The binder covers a patch of strands and neighbouring loops on a DUF3168 domain-containing protein from a Planctomycetota bacterium. This surface mixes tryptophan and small hydrophobic side chains with polar groups, charges and accessible backbone.

Target sequence: MATTAEIADAVVAVLASVPGPIPVQAGRSWLPLADLTEMEALRVTVVPAGRTIAPAARDLLVHDHRIEIAVQQRLTSDAATDLDPLEALVERLALHLAHTPLVITGLSWVGAEHAPLVAHEHLNELRQFTSLLVVTYRSWETR

The binder is a nanobody, starting from this sequence: QVQLQESGGGLVQAGGSLRLSCAASGNISSNDPMGWYRQAPGKEREFVAAIYSTGSTIYADSVKGRFTISRDNAKNTVYLQMNSLKPEDTAVYYCASMNYGYWGQGTQVTVSS

In silico complex, binder last:
Amino acid sequence: MATTAEIADAVVAVLASVPGPIPVQAGRSWLPLADLTEMEALRVTVVPAGRTIAPAARDLLVHDHRIEIAVQQRLTSDAATDLDPLEALVERLALHLAHTPLVITGLSWVGAEHAPLVAHEHLNELRQFTSLLVVTYRSWETR
Amino acid sequence: QVQLQESGGGLVQAGGSLRLSCAASGNISSNDPMGWYRQAPGKEREFVAAIYSTGSTIYADSVKGRFTISRDNAKNTVYLQMNSLKPEDTAVYYCASMNYGYWGQGTQVTVSS
């Protein structure tokens, strides 16, 4: 049965195939956010953020694996023409994961939450786009 | 909304076979494994088998080697082939969508000794 970290690595692999004009180079980390002190390319960080285990039936357990995807870019301006394409990219990441199975068998995509769409503190204080996506994958274990 | 309808239950002698069907109305999500559960009188509902849209399967230990779950995505139908039936397999069998929690009404399987 896959670990949450292995699932996060599989998410990184799927994100490499996201369609669109902005290339995605995702990396796996235990830490959710990067310090963007340079004017560099988009940063996509995939974090194995949590796991819950619960009984589902006699002799059956359900595991929910929470994978956090942080999307960050240093901005030269906070104009809507600069922010809108980045928000649209995060939406494409979410939908791509929803429709593209991971290479790991025995997993289901069960949902995603995209919040915040843009972290206002990072935008205002750091001139940085920061967006958080949490995707949940489910596995089942017989006992 | 998905509605699930089981069929194929009945009375069979020990050592016999039955095939259960679960027809789904509406689209079963590719992210929602389909499963079979069973409940005998006075007992908790227990897991029997599940199948992913990819064809991967999970079986309870009590049915491994005797039961085979399969699906026909074109017909939107899940099957449970039950072989080498035992009296302890007697139960109401329920089809369910495991992630979204849709349930059928159940079909009775009775295995006589």

Structures and changes in binding alike are computed predictions, with nothing measured at the bench. Residues are numbered sequentially along each chain, not by an antibody scheme.

At the start, the binder's three variable loops, CDR1 to CDR3, meet the target's G106 to V110 stretch and its A98, R138 and W140. From the binder's framework, Y37 rests on target A57, and F47 on target L60 and T142. Binder E46 forms a salt bridge with target R58 while lying near the like charge of target D59.

Each design makes replacements in the reference, the best binder so far, which is initially the starting sequence.

## Design 1: P33S, Y52V, N99Y

Binder P33, in CDR1, grazes target S108 and W140. Y52, in CDR2, lies against target G106 and L107 and hydrogen-bonds to the G106 backbone. N99, in CDR3, hydrogen-bonds to target S108 and R138 and touches V110.

The three replacements severely compromise predicted affinity and are dropped. No reliable bound arrangement emerges, and the loss cannot be assigned to any one of them.

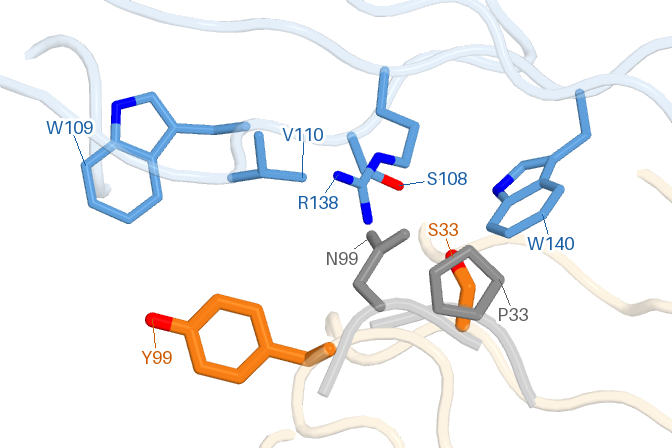
N99Y and P33S are laid onto the reference pose near target S108, R138 and W140, with old side chains gray, new ones orange and target residues blue. These views use one predicted model apiece and draw its polar contacts as dashes; the text follows the consensus of the predictions, so the two can differ.

## Design 2: N31Y

Binder N31, in CDR1, hydrogen-bonds to the backbone of target A98, touches target W109 and bonds through its own backbone to target S108.

For predicted binding, N31Y is very harmful, and the reference stays. The binder's placement becomes uncertain, perhaps because a bulky, rigid ring is hard to accommodate here.

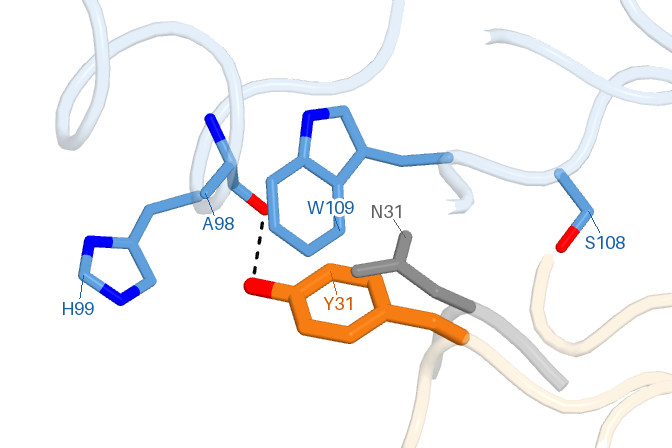
N31Y is shown with target A98, H99, S108 and W109.

## Design 3: N99S

Serine shortens binder N99, whose amide sits between target S108 and R138.

N99S yields a binder expected to grip far less firmly than the reference, with no dependable pose, and is discarded. Serine can also form hydrogen bonds, so polarity alone seems insufficient: it may be too short to reach the same partners.

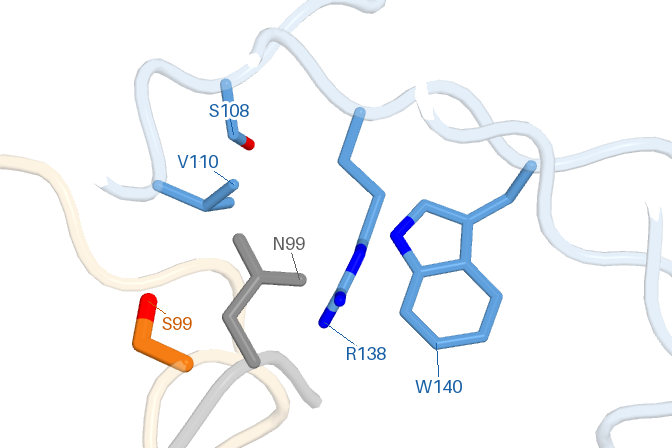
N99S is overlaid on the reference pose beside target S108, V110, R138 and W140.

## Design 4: S56W, I58V, Y59F

These CDR2 residues make only glancing contact: S56 with target T105, I58 with target W140 and Y59 with target T142.

The prediction in short: likely worse binding, though the drop is smaller than in the earlier designs. The set is not kept. With no trustworthy model of the complex, the contacts cannot explain the loss.

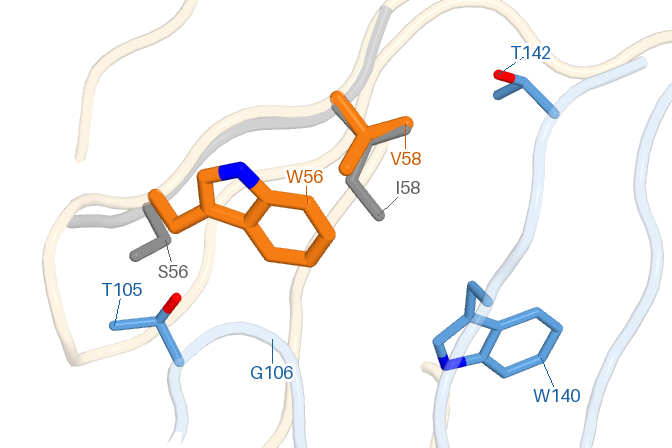
S56W and I58V are overlaid on the reference pose near target T105, G106, W140 and T142.

## Design 5: Y52G, Y59H, N99R

Binder Y52 gives up the ring that covers target G106 and L107. Histidine replaces binder Y59 beside target T142, and arginine replaces binder N99 beside target S108 and R138.

These replacements sharply reduce predicted affinity, give no credible pose and are dropped. Glycine may leave a gap, and arginine may repel target R138, but neither effect is isolated.

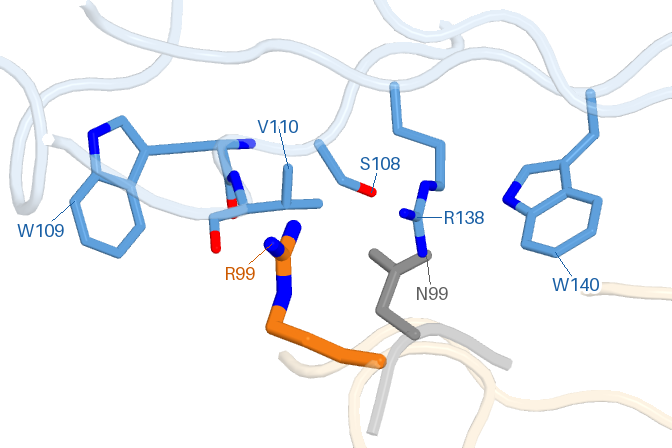
N99R is placed on the reference pose among target S108, W109, V110, R138 and W140.

## Design 6: Y52K

Only binder Y52 changes, at its contact with target G106 and L107.

For modelled binding, Y52K is strongly detrimental, so tyrosine stays. The binder finds no convincing placement. A glycine such as target G106 leaves backbone open for a flat ring to cover, and a flexible, charged lysine is probably a poor substitute.

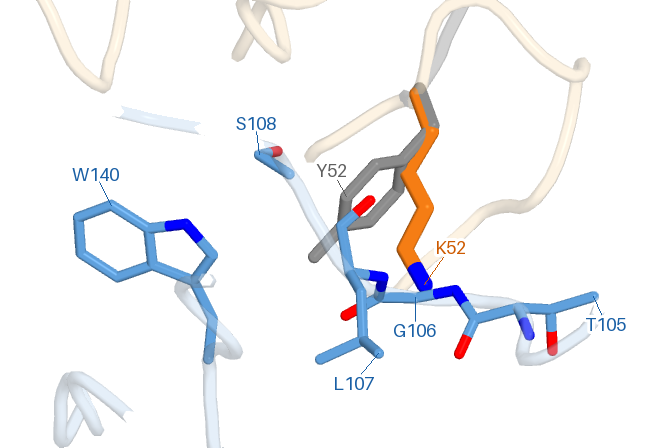
Y52K is laid onto the reference pose near target G106, L107 and W140.

## Design 7: N99W

Tryptophan replaces binder N99, the hydrogen-bond partner of target S108 and R138.

N99W yields a binder predicted to hold on much less firmly, and it is rejected. Its contacts cannot be read reliably. The indole is probably too large, and it lacks the oxygen with which asparagine can accept a hydrogen bond from arginine.

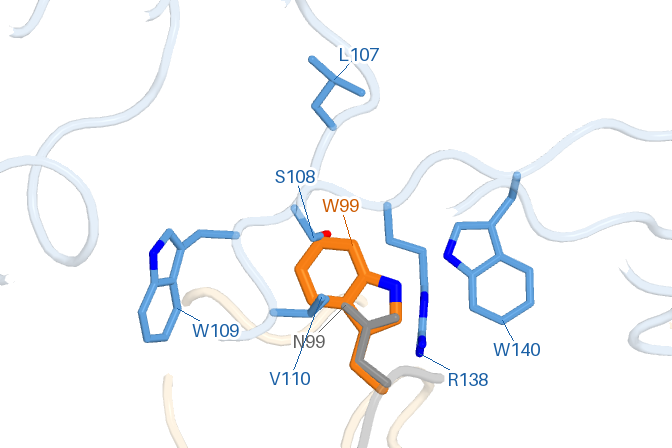
N99W is overlaid on the reference pose among target S108, W109, V110, R138 and W140.

## Design 8: Y52Q

A neutral amide replaces the ring of binder Y52 over target G106 and L107.

The computed verdict: likely much worse binding, with no settled pose, so the reference stands. Glutamine can hydrogen-bond and carries no charge, yet fares like lysine, which suggests that the aromatic surface matters.

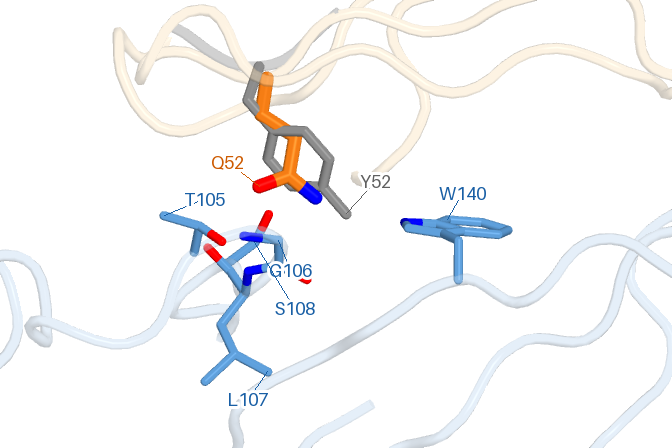
Y52Q is placed on the reference pose beside target G106, L107 and W140.

## Design 9: N31R, M98T, N99E

Binder N31 contacts target A98, S108 and W109. In CDR3, M98 leans on target W140 while N99 bonds to target S108 and R138.

The combination greatly weakens predicted affinity and is not retained. No reliable complex is available to inspect. Shorter threonine might lose touch with target W140, and longer glutamate might misplace the hydrogen bonds despite a charge that suits target R138, but the three effects cannot be separated.

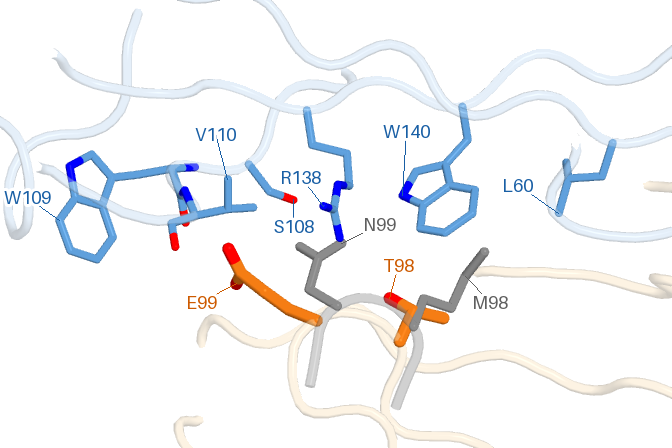
M98T and N99E are laid onto the reference pose near target L60, S108, R138 and W140.

## Design 10: N31M, T54D, I58L

Binder N31 hydrogen-bonds to target A98 and S108 and touches W109. In CDR2, T54 has no lasting contact and I58 just brushes target W140.

For predicted binding, this set is beneficial, and it becomes the reference. Binder L58 now nestles against target W140 and T142, while binder D54 touches target T105 and hydrogen-bonds to the G106 backbone. Binder Y52 and S56 gain bonds to the backbone of target W140 and G106, respectively.

Leucine branches farther from the backbone than isoleucine and may fit this surface better, though no replacement can take sole credit. Binder M31 makes no stable contact, so the asparagine's bonds appear dispensable in this setting.

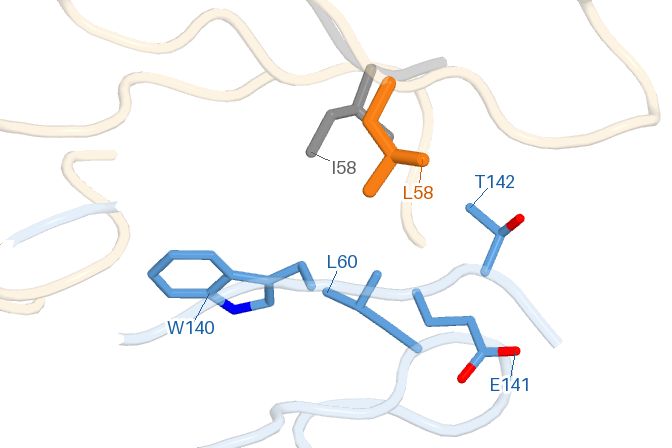
I58L is shown with target L60, W140, E141 and T142.

## Design 11: L58Q, Y59K, N99Y

Binder L58 rests on target W140 and T142, binder Y59 skims target T142, and binder N99 still bonds to target S108 and R138.

These replacements yield a binder expected to grip far less firmly, with no clear pose, and are dropped. N99Y is a plausible cause, given the other results at that position, although polar glutamine may also undo leucine's hydrophobic contact.

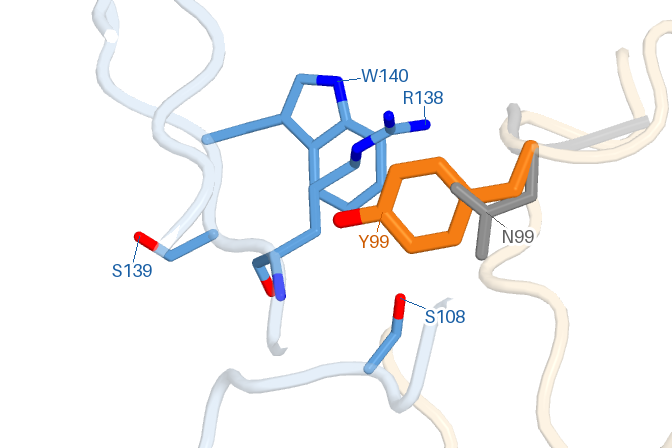
N99Y is overlaid on the reference pose beside target S108, R138, S139 and W140.

## Design 12: Y52W

In the reference, binder Y52 touches target G106, L107 and W140 and hydrogen-bonds to the backbone of G106 and W140.

The prediction in brief: likely better binding, and Y52W joins the reference. Binder W52 lies against target G106 and W140 and bonds to the L107 backbone instead. The broader ring, with its NH donor, probably suits this spot better.

Contacts also shift elsewhere. The backbone of binder R45 bonds to that of target R58, and the backbone of binder F47 to target D59. Binder D54 and S56 lose their bonds to target G106, and D54 eases away from target T105. A design can therefore improve while giving up individual hydrogen bonds.

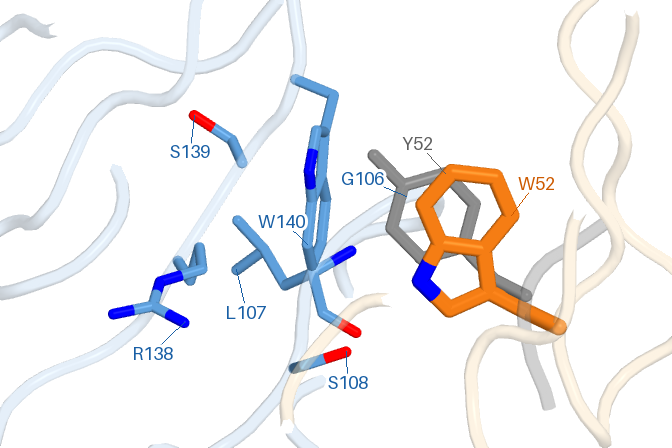
Y52W is shown with target G106, L107, S108 and W140.

## Design 13: W52F, S53Y, G101Y

Binder W52 covers target G106 and W140 and bonds to the L107 backbone. Neither S53 in CDR2 nor G101 in CDR3 touches the target consistently.

The replacements compromise predicted affinity and are not kept. Binder F52 still meets target G106 and W140, but its ring has no donor for the backbone bond. That loss may matter, though two other replacements accompany it.

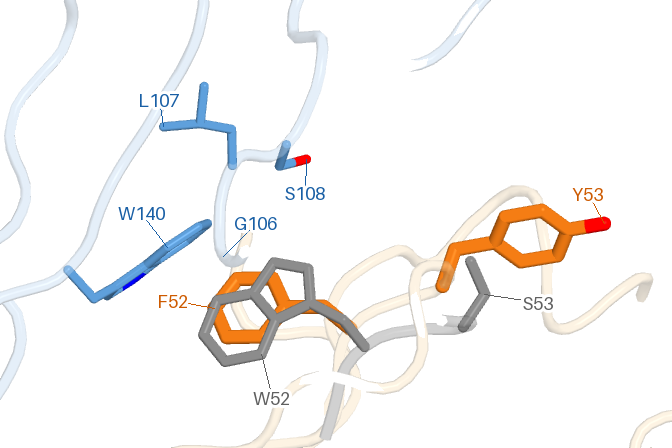
W52F and S53Y are shown with target G106, L107, S108 and W140.

## Design 14: Y100S

Binder Y100, in CDR3, has no persistent contact with the target.

For predicted binding, Y100S is essentially inconsequential, and the reference is unchanged. Serine makes no lasting contact either. Binder M31 picks up contacts with target H99, T100 and P101, while binder D32 loses its backbone bond to target S108. These shifts may offset each other or simply matter little.

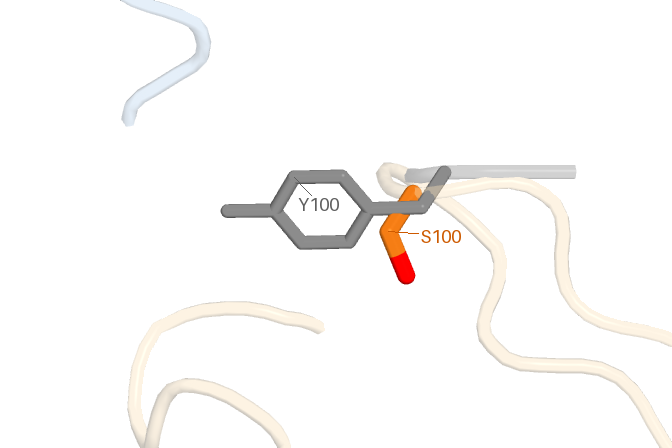
Y100S is shown with no target residue near enough to draw.

## Design 15: S53Y

Binder S53 neighbours W52 but has no regular partner on the target.

S53Y yields a binder modelled to grip about as firmly as the reference, and it is not carried forward. Tyrosine also finds no stable partner, so its extra bulk probably lies clear of the interface.

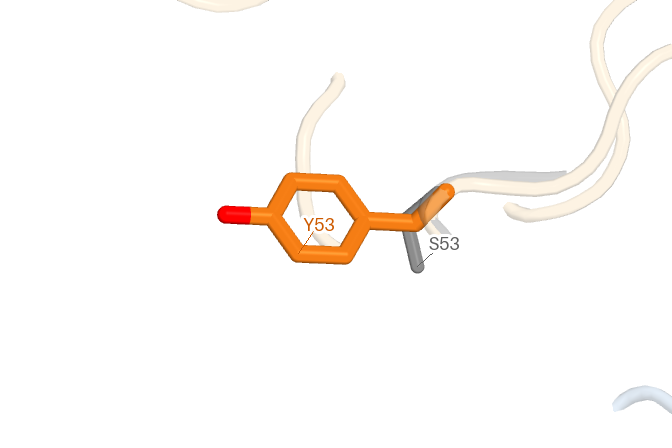
S53Y is shown without target residues, as none is close enough to draw.

## Design 16: W52F, S53Y, D54T

Binder W52 engages target G106, L107 and W140, binder S53 has no consistent contact, and binder D54 only grazes target T105.

The computed verdict: likely worse binding, so the reference holds. Binder F52 touches the same three target residues without the hydrogen bond, and binder T54 meets target P101. Binder S56 gains contact with target T105 and a bond to G106, and binder N99 a bond to target S108. However, binder D32 and R45 lose their backbone bonds to target S108 and R58, and binder Y37 leaves target A57.

Because S53Y alone is neutral, W52F is the likeliest shared cause here and in design 13, although it is never tested alone.

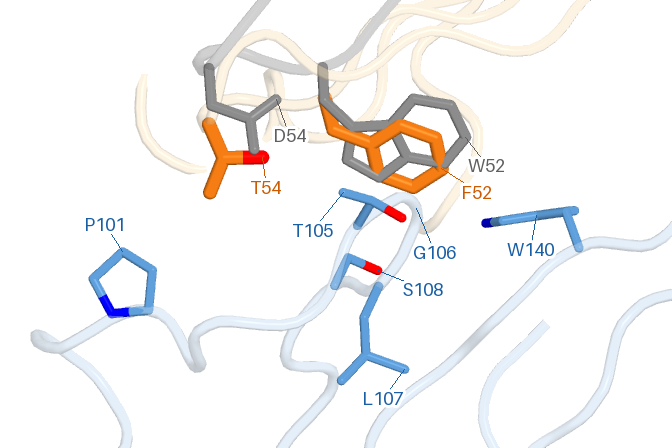
W52F and D54T are shown with target P101, T105, G106, L107 and W140.

## What the target wants

The best binder overall is design 12, carrying N31M, Y52W, T54D and I58L. Its predicted binding is far better than that of the starting sequence, with moderate confidence in the modelled interface.

Final sequence: QVQLQESGGGLVQAGGSLRLSCAASGNISSMDPMGWYRQAPGKEREFVAAIWSDGSTLYADSVKGRFTISRDNAKNTVYLQMNSLKPEDTAVYYCASMNYGYWGQGTQVTVSS

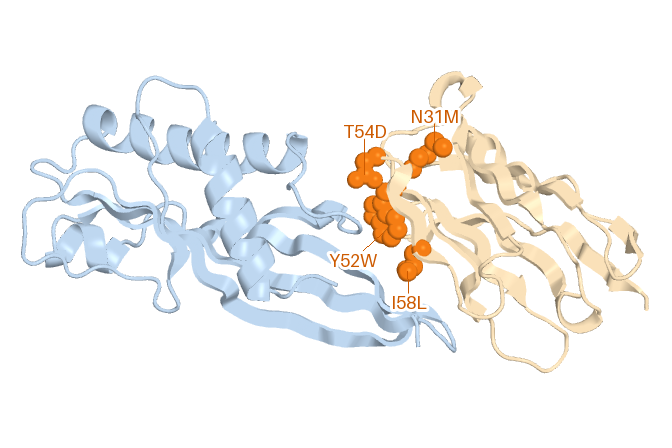
The whole final complex is shown with the target pale blue, the binder pale orange and the side chains that differ from the start as orange spheres.

The predictions favor a binder that surrounds target W140, here with its P33, W52, L58, M98 and N99. Binder position 52 does best with a large aromatic ring that can also hydrogen-bond to the target's backbone, tryptophan ahead of tyrosine. Binder position 99 favors asparagine, which in the final model bonds to target R138 and the W109 backbone. Leucine appears to suit binder position 58, though its benefit is seen only together with M31 and D54.

The framework supplies a second contact area, where binder Y37, E44, R45 and F47 meet target A57 to L60 through side-chain packing and backbone bonds. No replacement tests these positions. Binder positions 53 and 100 tolerate the single replacements tried, without gain.

The predictions argue against a nonaromatic residue at binder position 52, and more tentatively against phenylalanine there. They also disfavor tyrosine at binder position 31 and every design tried that gives up the binder's N99.